Editing a minibinder against a low molecular weight phosphatase family protein

The target, from Methanoregulaceae: MPARLPRMCSIWRPGNAWRSTKDEKEARVMEPKTVLFICSFNSVRSQIAEGLLNARCPRRYRAFSAGVAPGGLSPYAVLVMREEGIDISSQKSKSLSAFPSMKFDFVVTMCDHAKLAATGAIPEGTTRIHRDFVSPSEVQENKELVFAEFRALREDIDAWLSDIFPDCPKTGEPGNRETEP

The starting binder, 93 residues long: QEIEIRPKPLKSIEDYKNPENVMQQGIVGGQPINQIYRGYQEGVSDEELIKRLKEFIREKLGVDLSDEEVKKLYKKLKKLAENYYELYKEILQ

The predicted pose of the binder on its target:
């Protein structure tokens, strides 16, 4: 594959990036806002949110995720994201210590435990967003029931991202299909 | 209208003594299942994995389960770890 991927090359597009102070200012203006999603384990909720936002709006937002007590990326999360064409299999489960300065434009906590754990570390002036999501139970031996819970969570997070980032509309059904109600 | 898809919040320490409740709260997100799966790949004994599970629950959830309660939870998690093996095989395709 050439080093210039089609989508990223279009961001670099304005004539010749070598040109002037104007080109540098435009590059800075196009720099995405940074978002840190935090949940308890960084296994499911924050991983799905990271994947969705990075896929929906890579020019406007750059998402990261962390957990209070990292637990490893759930294979159920990987697979339900693949159903949407989003590959999160290389995302890492990591603690807040991966981000010691916590310099983000947004810090988004996705459970009450994460909100309490992160509050003292978030710099003043950071936009803080919170919604408590319950992670799906993986205790059921019937994998299809577990997948159904993961799909419901994915859709709930996807809709919620449209609420908190209104300049990043949900990736809806393309107009070329009639499959969605 | 719908069945409960998500675990209900537990209200007291006594609720945590039921292994099923601990499974719902303590393995949401799959971490203990994933640790058992990896332990099997590395040849870690059941006895050692049970010890690690007890420590995980105490450290992450603040619940001090008896050895018998942890063993019951472990047996369930072991079966669920087989599902993880199948899922990881699918991911690696």
């Amino acid at each position: 594959m050439p080093a210039r991927l089609p989508r990223m090359c279009s961001i670099w597009r304005p004539g010749n990036a070598w040109r002037s102070t104007k080109d540098e200012k435009e590059a800075r203006v196009m720099e995405p806002k940074t978002v840190l999603f935090i949940c308890s384990f960084n296994s499911v909720r924050s991983q799905i949110a990271e994947g969705l936002l990075n896929a929906r709006c890579p020019r406007r937002y750059r998402a990261f995720s962390a957990g209070v007590a990292p637990g490893g990326l759930s294979p159920y999360a990987v697979l339900v994201m693949r159903e949407e064409g989003i590959d999160i299999s290389s995302q890492k489960s990591k603690s807040l210590s991966a981000f010691p300065s916590m310099k983000f434009d947004f810090v988004v906590t996705m459970c009450d435990h994460a909100k309490l754990a992160a509050t003292g570390a978030i710099p003043e002036g950071t936009t803080r967003i919170h919604r408590d999501f319950v992670s799906p139970s993986e205790v059921q031996e019937n994998k299809e029931l577990v997948f159904a819970e993961f799909r419901a969570l994915r859709e709930d997070i996807d809709a919620w991202l449209s609420d908190i980032f209104p300049d990043c509309p949900k990736t809806g059904e393309p107009g070329n299909r009639e499959t969605e109600p | 209208q719908e069945i409960e898809i998500r675990p209900k919040p537990l209200k007291s320490i006594e609720d945590y003594k039921n292994p099923e409740n601990v499974m719902q709260q303590g393995i949401v997100g799959g971490q203990p299942i994933n640790q058992i799966y990896r332990g099997y790949q590395e040849g870690v004994s059941d006895e050692e994995l049970i010890k690690r599970l007890k420590e995980f629950i105490r450290e992450k959830l603040g619940v001090d389960l008896s050895d018998e309660e942890v063993k019951k939870l472990y047996k369930k998690l072991k079966k669920l770890a087989e599902n993880y093996y199948e899922l990881y095989k699918e991911i690696l395709q």

The site combines a largely hydrophobic helical patch (the target's Pro75, Tyr76, Val78, Leu79 and Phe147) with target loops around Phe41, Gly71 and Val134 to Glu141. The binder starts with helix 4 across the patch. All structures and binding effects here are computed by a model, and experiments might show something different.

Each step edits the reference, the best binder so far. Target residues are always identified as the target's; all others are the binder's.

1. What do Q24M and Y84N do? Loop residue Gln24 grazes the target's Val139, while Tyr84 in helix 4 rests on the target's Pro75, Tyr76 and Glu138, hydrogen-bonding to the last. The pair is predicted to be harmful and is dropped. No reliable pose emerges, perhaps because asparagine is too short to replace both the ring and its hydroxyl.

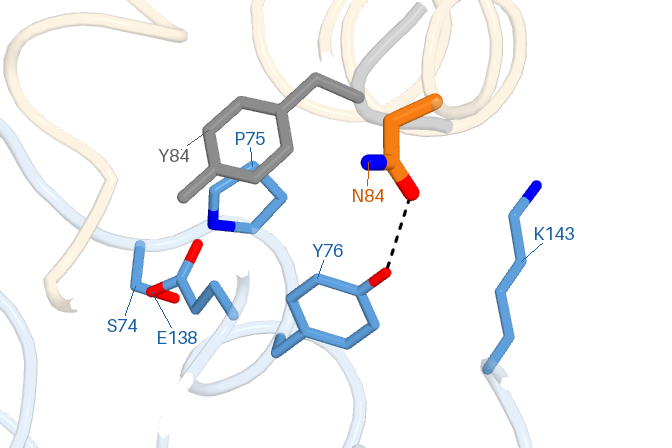
Y84N near the target's Pro75, Tyr76 and Glu138, with the old side chain gray, the new one orange and target residues blue. The close-ups each come from a single predicted structure, whose polar contacts are dashed; only those that persist from model to model count as bonds in the text.

2. How do I27L, K60Q and Y84K fare? Loop residue Ile27 touches the target's Val139, Lys60 in helix 3 has no lasting contact, and Tyr84 covers the helical patch. By the model, this variant is less likely to bind, so the start remains the reference. Its placement is uncertain; flexible lysine may be a poor substitute for a flat ring.

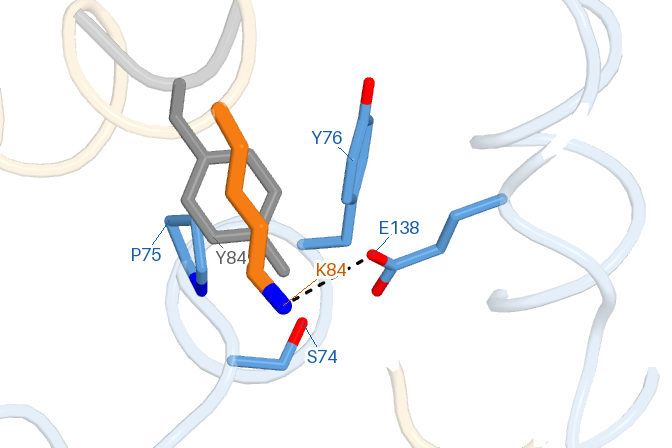
Y84K beside the target's Pro75, Tyr76 and Glu138.

3. What follows from M23D, G26R, N34Y and K76R? In the loop, Met23 touches the target's Val139; Asn34 in helix 2 skims the target's Gly71 to Leu73; Gly26 (loop) and Lys76 (helix 4) lack regular partners. The set is predicted to be helpful and becomes the reference. In a shifted pose, Asp23 disengages and Arg76 brushes the target's Val139. Arg26 lies against the target's Val134 and Ser135, hydrogen-bonds to that serine's backbone and forms a salt bridge with the target's Glu149. Tyr34 covers the target's Gly71 and Gly72, whose lack of side chains lets a ring approach closely. Ile5 also reaches the target's Leu116, and Gln31 the target's Phe41 and Ser43. Arg26 and Tyr34 are plausible contributors, though neither is tested alone.

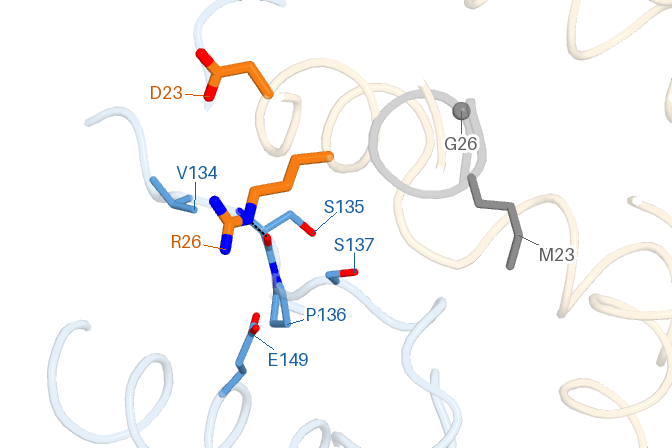
G26R and M23D near the target's Val134, Ser135 and Glu149, with the earlier binder overlaid on the new pose.

4. What about G30R, Y34S and Y88V? Loop residue Gly30 grazes the target's Glu138, Tyr34 covers the target's glycine pair, and Tyr88 in helix 4 touches the target's Pro75 and hydrogen-bonds to its Leu73 backbone. The model finds this variant far less likely to bind. The pose moves, and Arg30 gains a hydrogen bond to the target's Ser43 and a salt bridge to its Glu138. However, Ser34 disengages, Val88 hardly reaches, and Arg26 loses its salt bridge. The new polar contacts apparently cannot offset these losses.

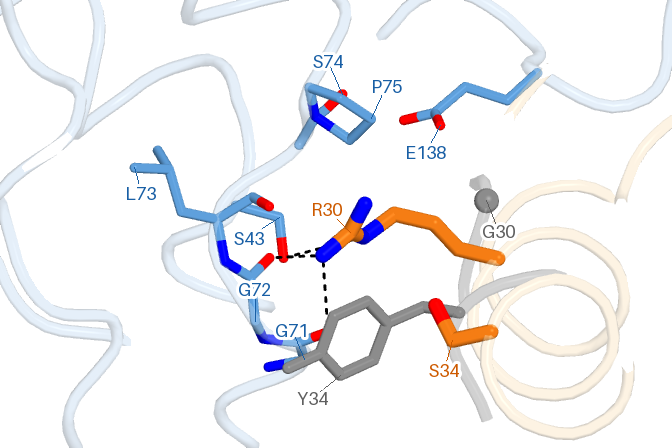
G30R and Y34S with the target's Ser43, Gly71, Gly72 and Glu138.

5. What happens with R26L and Y34Q, where arginine meets the target's Val134, Ser135 and Glu149 and tyrosine its glycine pair? The edits are predicted to be harmful and are discarded. In the altered pose, Gln34 touches the target's Gly72 and hydrogen-bonds to its Leu73 backbone, but Leu26 finds no partner. Losing the arginine's contacts, the ring or both may be responsible.

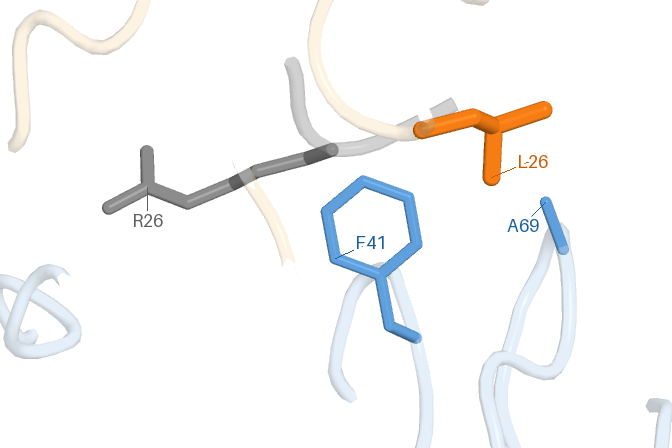
R26L with the target's Phe41 and Ala69, the earlier binder overlaid on the new pose.

6. How do Q31M and K60F compare? Gln31 in helix 2 touches the target's Phe41 and Gly71 and hydrogen-bonds to its Ser43, while Lys60 is unengaged. This variant is more likely to bind, by the model, and becomes the reference. Met31 keeps the packing without the hydrogen bond, and Phe60 joins it on the target's Phe41. Tyr34 gains the target's Pro75, while Arg26 loses its bond to the target's Ser135. Surrounding an aromatic ring with nonpolar side chains probably outweighs the lost bonds.

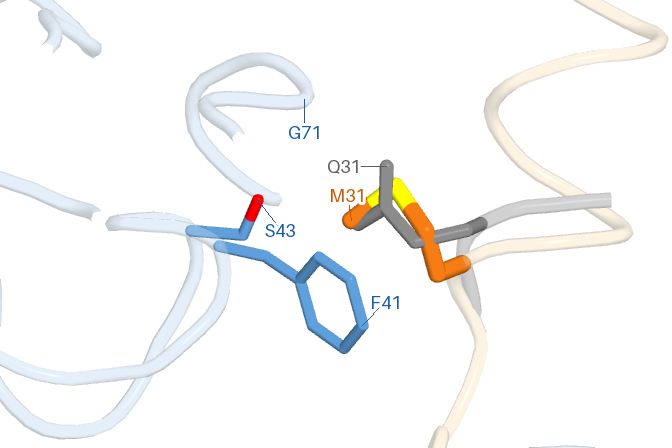
Q31M beside the target's Phe41, Ser43 and Gly71.

7. What comes of I3E, R76L and L80K? Loop residue Ile3 is unengaged; in helix 4, Arg76 brushes the target's Val139 and Leu80 rests on its Val139 and Glu141. The combination is predicted to be very harmful, and no dependable pose is found. Putting Lys80's charge against a nonpolar valine is one possible cause.

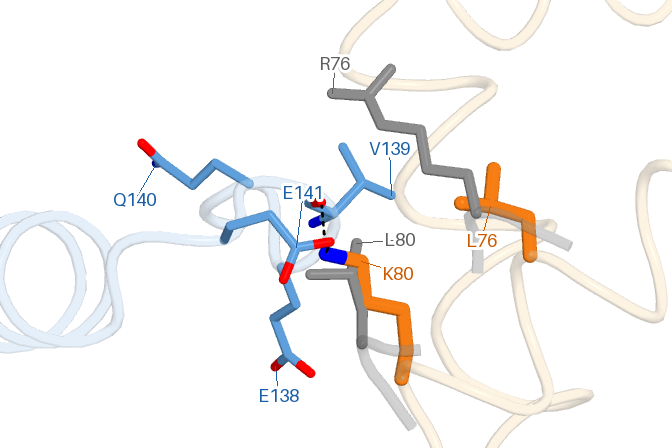
L80K and R76L near the target's Val139 and Glu141.

8. What is the effect of I27N, Y34A and E86F? Ile27 skims the target's Phe41 and Arg45, Tyr34 covers its glycine pair and Pro75, and Glu86 in helix 4 forms a salt bridge with the target's Lys143. Binding becomes much less likely, by the model. Asn27 and Ala34 make only glancing contacts, and Phe86 none that persists. Ile33 gains the target's Val139, but the lost ring and charge pair probably matter more.

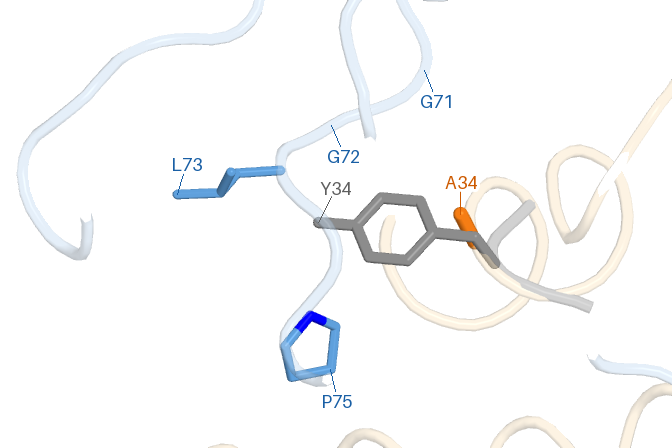
Y34A beside the target's Gly71, Gly72 and Pro75.

9. Where do E2Q, I3A, F56A and L87M lead? Loop residues Glu2 and Ile3 have no regular partners, Phe56 in helix 3 meets the target's Phe41, and Leu87 in helix 4 sits among the target's Pro75, Tyr76, Leu79 and Phe147. The set is predicted to be strongly harmful. The binder shifts, Ala56 falls short of the target's Phe41 and Met87 misses its Phe147, suggesting poorer packing at both hydrophobic spots.

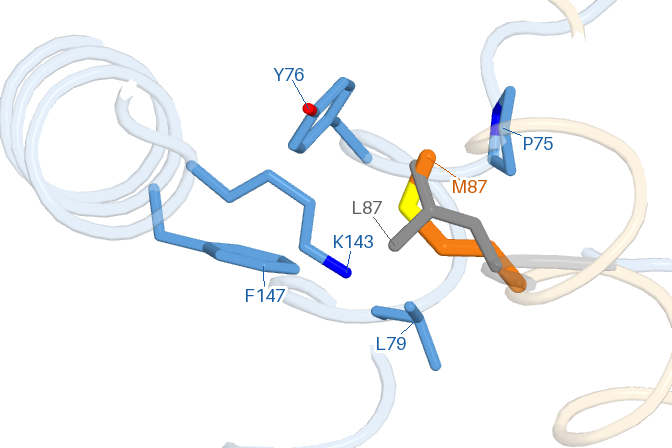
L87M among the target's Pro75, Tyr76, Leu79 and Phe147.

10. What do I3Y, Y84L and I91V change? Ile3 is unengaged, and Tyr84 links the helical patch to the target's Glu138. Ile91 in helix 4 contacts the target's Pro75, Val78 and Leu79, its backbone bonding to the target's Arg82. By the model, the result is far less likely to bind, and its pose is unresolved. Leucine lacks tyrosine's hydroxyl and valine is smaller than isoleucine, so hydrophobicity alone may not suffice.

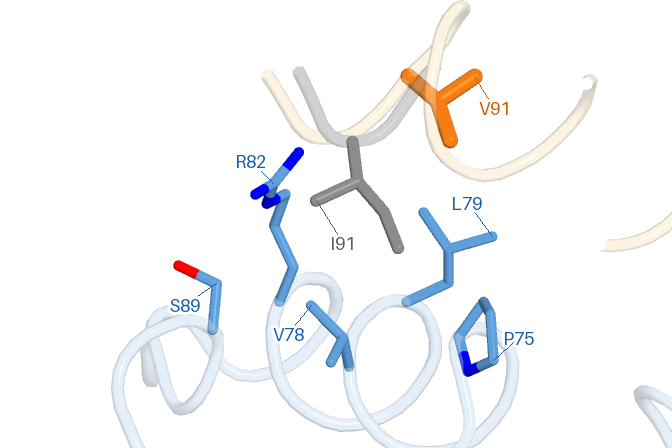
I91V near the target's Pro75, Val78, Leu79 and Arg82.

11. How about L80Y and Y84D, where leucine rests on the target's Val139 and Glu141 and tyrosine on its Pro75 and Tyr76? These edits are predicted to be very harmful, leaving no trustworthy placement. Asp84 removes the ring and may repel the target's Glu138, while Tyr80 could crowd the same loop.

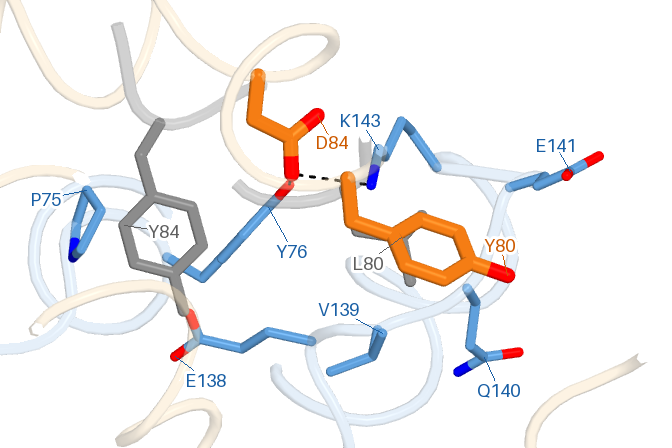
Y84D and L80Y with the target's Pro75, Tyr76, Glu138 and Val139.

12. What results from E20K in a loop and Y40L and Q41K in helix 2, positions without sustained target contact? The variant is more likely to bind, by the model, and is carried forward as the reference. The new residues are equally unengaged, so contacts do not explain the gain. Added positive charge might suit the target's nearby glutamates, but that is conjecture.

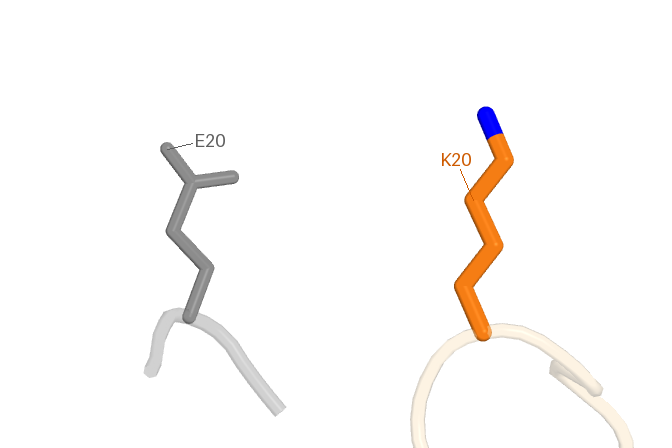
E20K, with the earlier binder overlaid on the new pose and no target residue near enough to draw.

13. How do I5Y, G29K, Y34I and R76S turn out? In the loops, Ile5 is now unengaged and Gly29 skims the target's Ser135 and Pro136. Tyr34 touches the target's Gly72 and Pro75 and bonds to its Leu73 backbone, while Arg76 leans on the target's Val139. The edits are predicted to be severely harmful, with no clear pose. Losing Tyr34's contacts or crowding the space beside Gly29 could contribute.

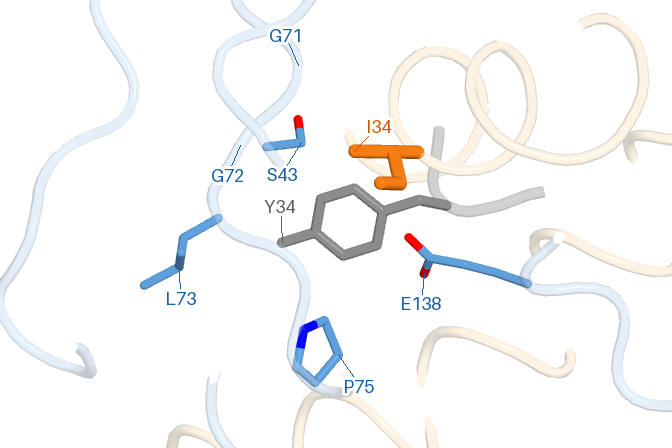
Y34I near the target's Gly72, Leu73 and Pro75.

14. What happens with I33Y, R38Y and E90D? In helix 2, Ile33 touches the target's Glu138 and Arg38 hydrogen-bonds to its Gly71 backbone; Glu90 in helix 4 lies against the target's Leu79. The model makes binding far less likely and cannot place the variant reliably. The new rings may fit poorly, and aspartate has less reach than glutamate.

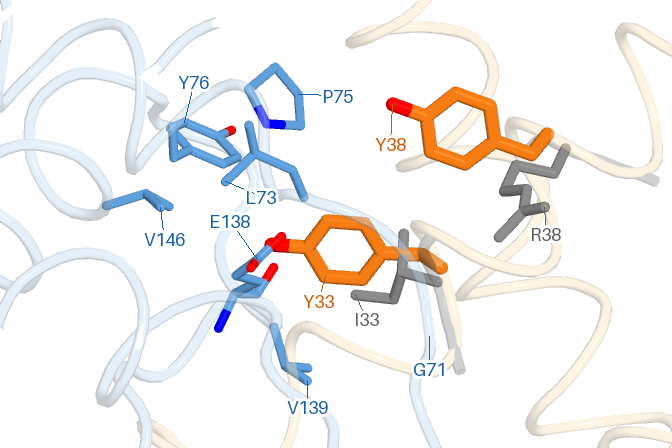
R38Y and I33Y near the target's Gly71 and Glu138, with the variant overlaid on the earlier pose.

15. What do R26L, I27F, I91L and L92N bring? Arg26 touches the target's Val134 and now bonds backbone to backbone with its Ser135, which Ile27 grazes. Ile91 sits on the helical patch, beside unengaged Leu92. The set is predicted to be very harmful. Leu91 preserves the old contacts, Asn92 stays free and Phe27 reaches the target's Val139. However, the pose moves, Leu26 detaches and Tyr34 loses its hold on the target's Leu73 and Pro75, which may account for the decline.

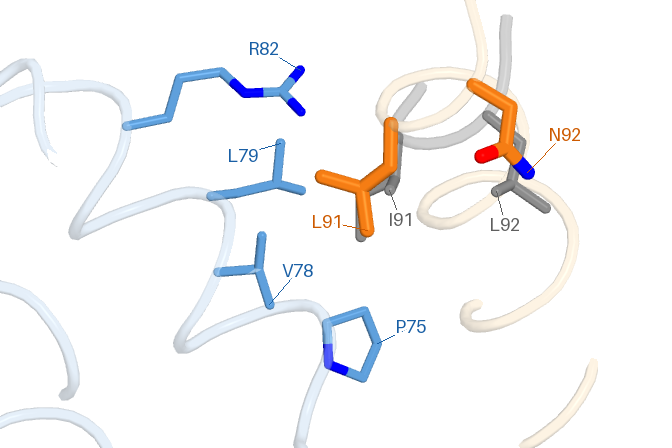
I91L and L92N with the target's Pro75, Val78, Leu79 and Arg82.

16. How do R26Y, V28S, F60W and L87F fare? Arg26 holds the target's Val134 and Ser135, loop residue Val28 touches the target's Phe41, Phe60 meets the target's Phe41, Ala69 and His113, and Leu87 fills the helical patch. This variant is much less likely to bind, by the model, and has no convincing pose. Larger rings may overfill occupied spaces, while serine offers less nonpolar surface.

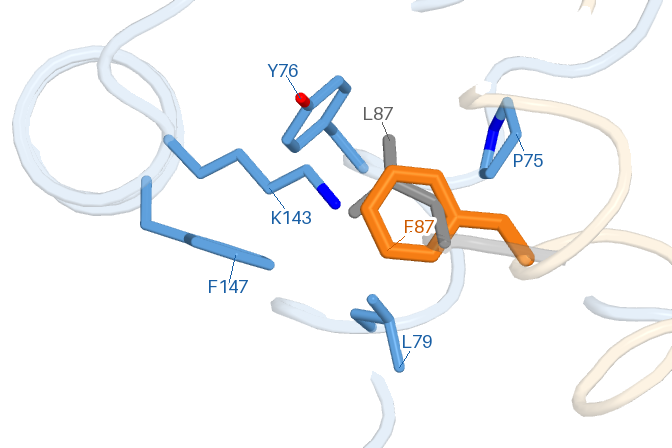
L87F among the target's Pro75, Tyr76, Leu79 and Phe147.

The best design comes from step 12 and carries E20K, M23D, G26R, Q31M, N34Y, Y40L, Q41K, K60F and K76R. By the model, it has a confidently placed interface and is far more likely to bind than the start.

Its sequence: QEIEIRPKPLKSIEDYKNPKNVDQQRIVGGMPIYQIYRGLKEGVSDEELIKRLKEFIREFLGVDLSDEEVKKLYKRLKKLAENYYELYKEILQ

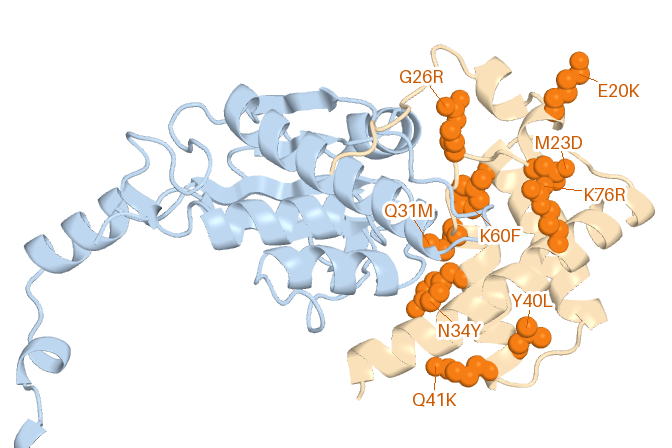
The final complex, with the target pale blue, the binder pale orange and side chains changed from the start as orange spheres.

What does this target want from a binder? Edits always come in groups, so individual preferences are inferred. The predictions favor aliphatic Leu87 and Ile91 on the helical patch, Tyr88 alongside, Tyr84 reaching the target's Glu138, and Leu80 against the target's Val139. They also favor nonpolar Val28, Met31, Phe56 and Phe60 around the target's Phe41, Tyr34 and the hydrogen-bond donor Arg38 along the target's glycine loop, and Arg26 beside the target's Val134 and Ser135. They disfavor sets that replace Tyr34, Tyr84 or Arg26, put charge at position 80, or resize well-packed side chains, even when new contacts appear elsewhere.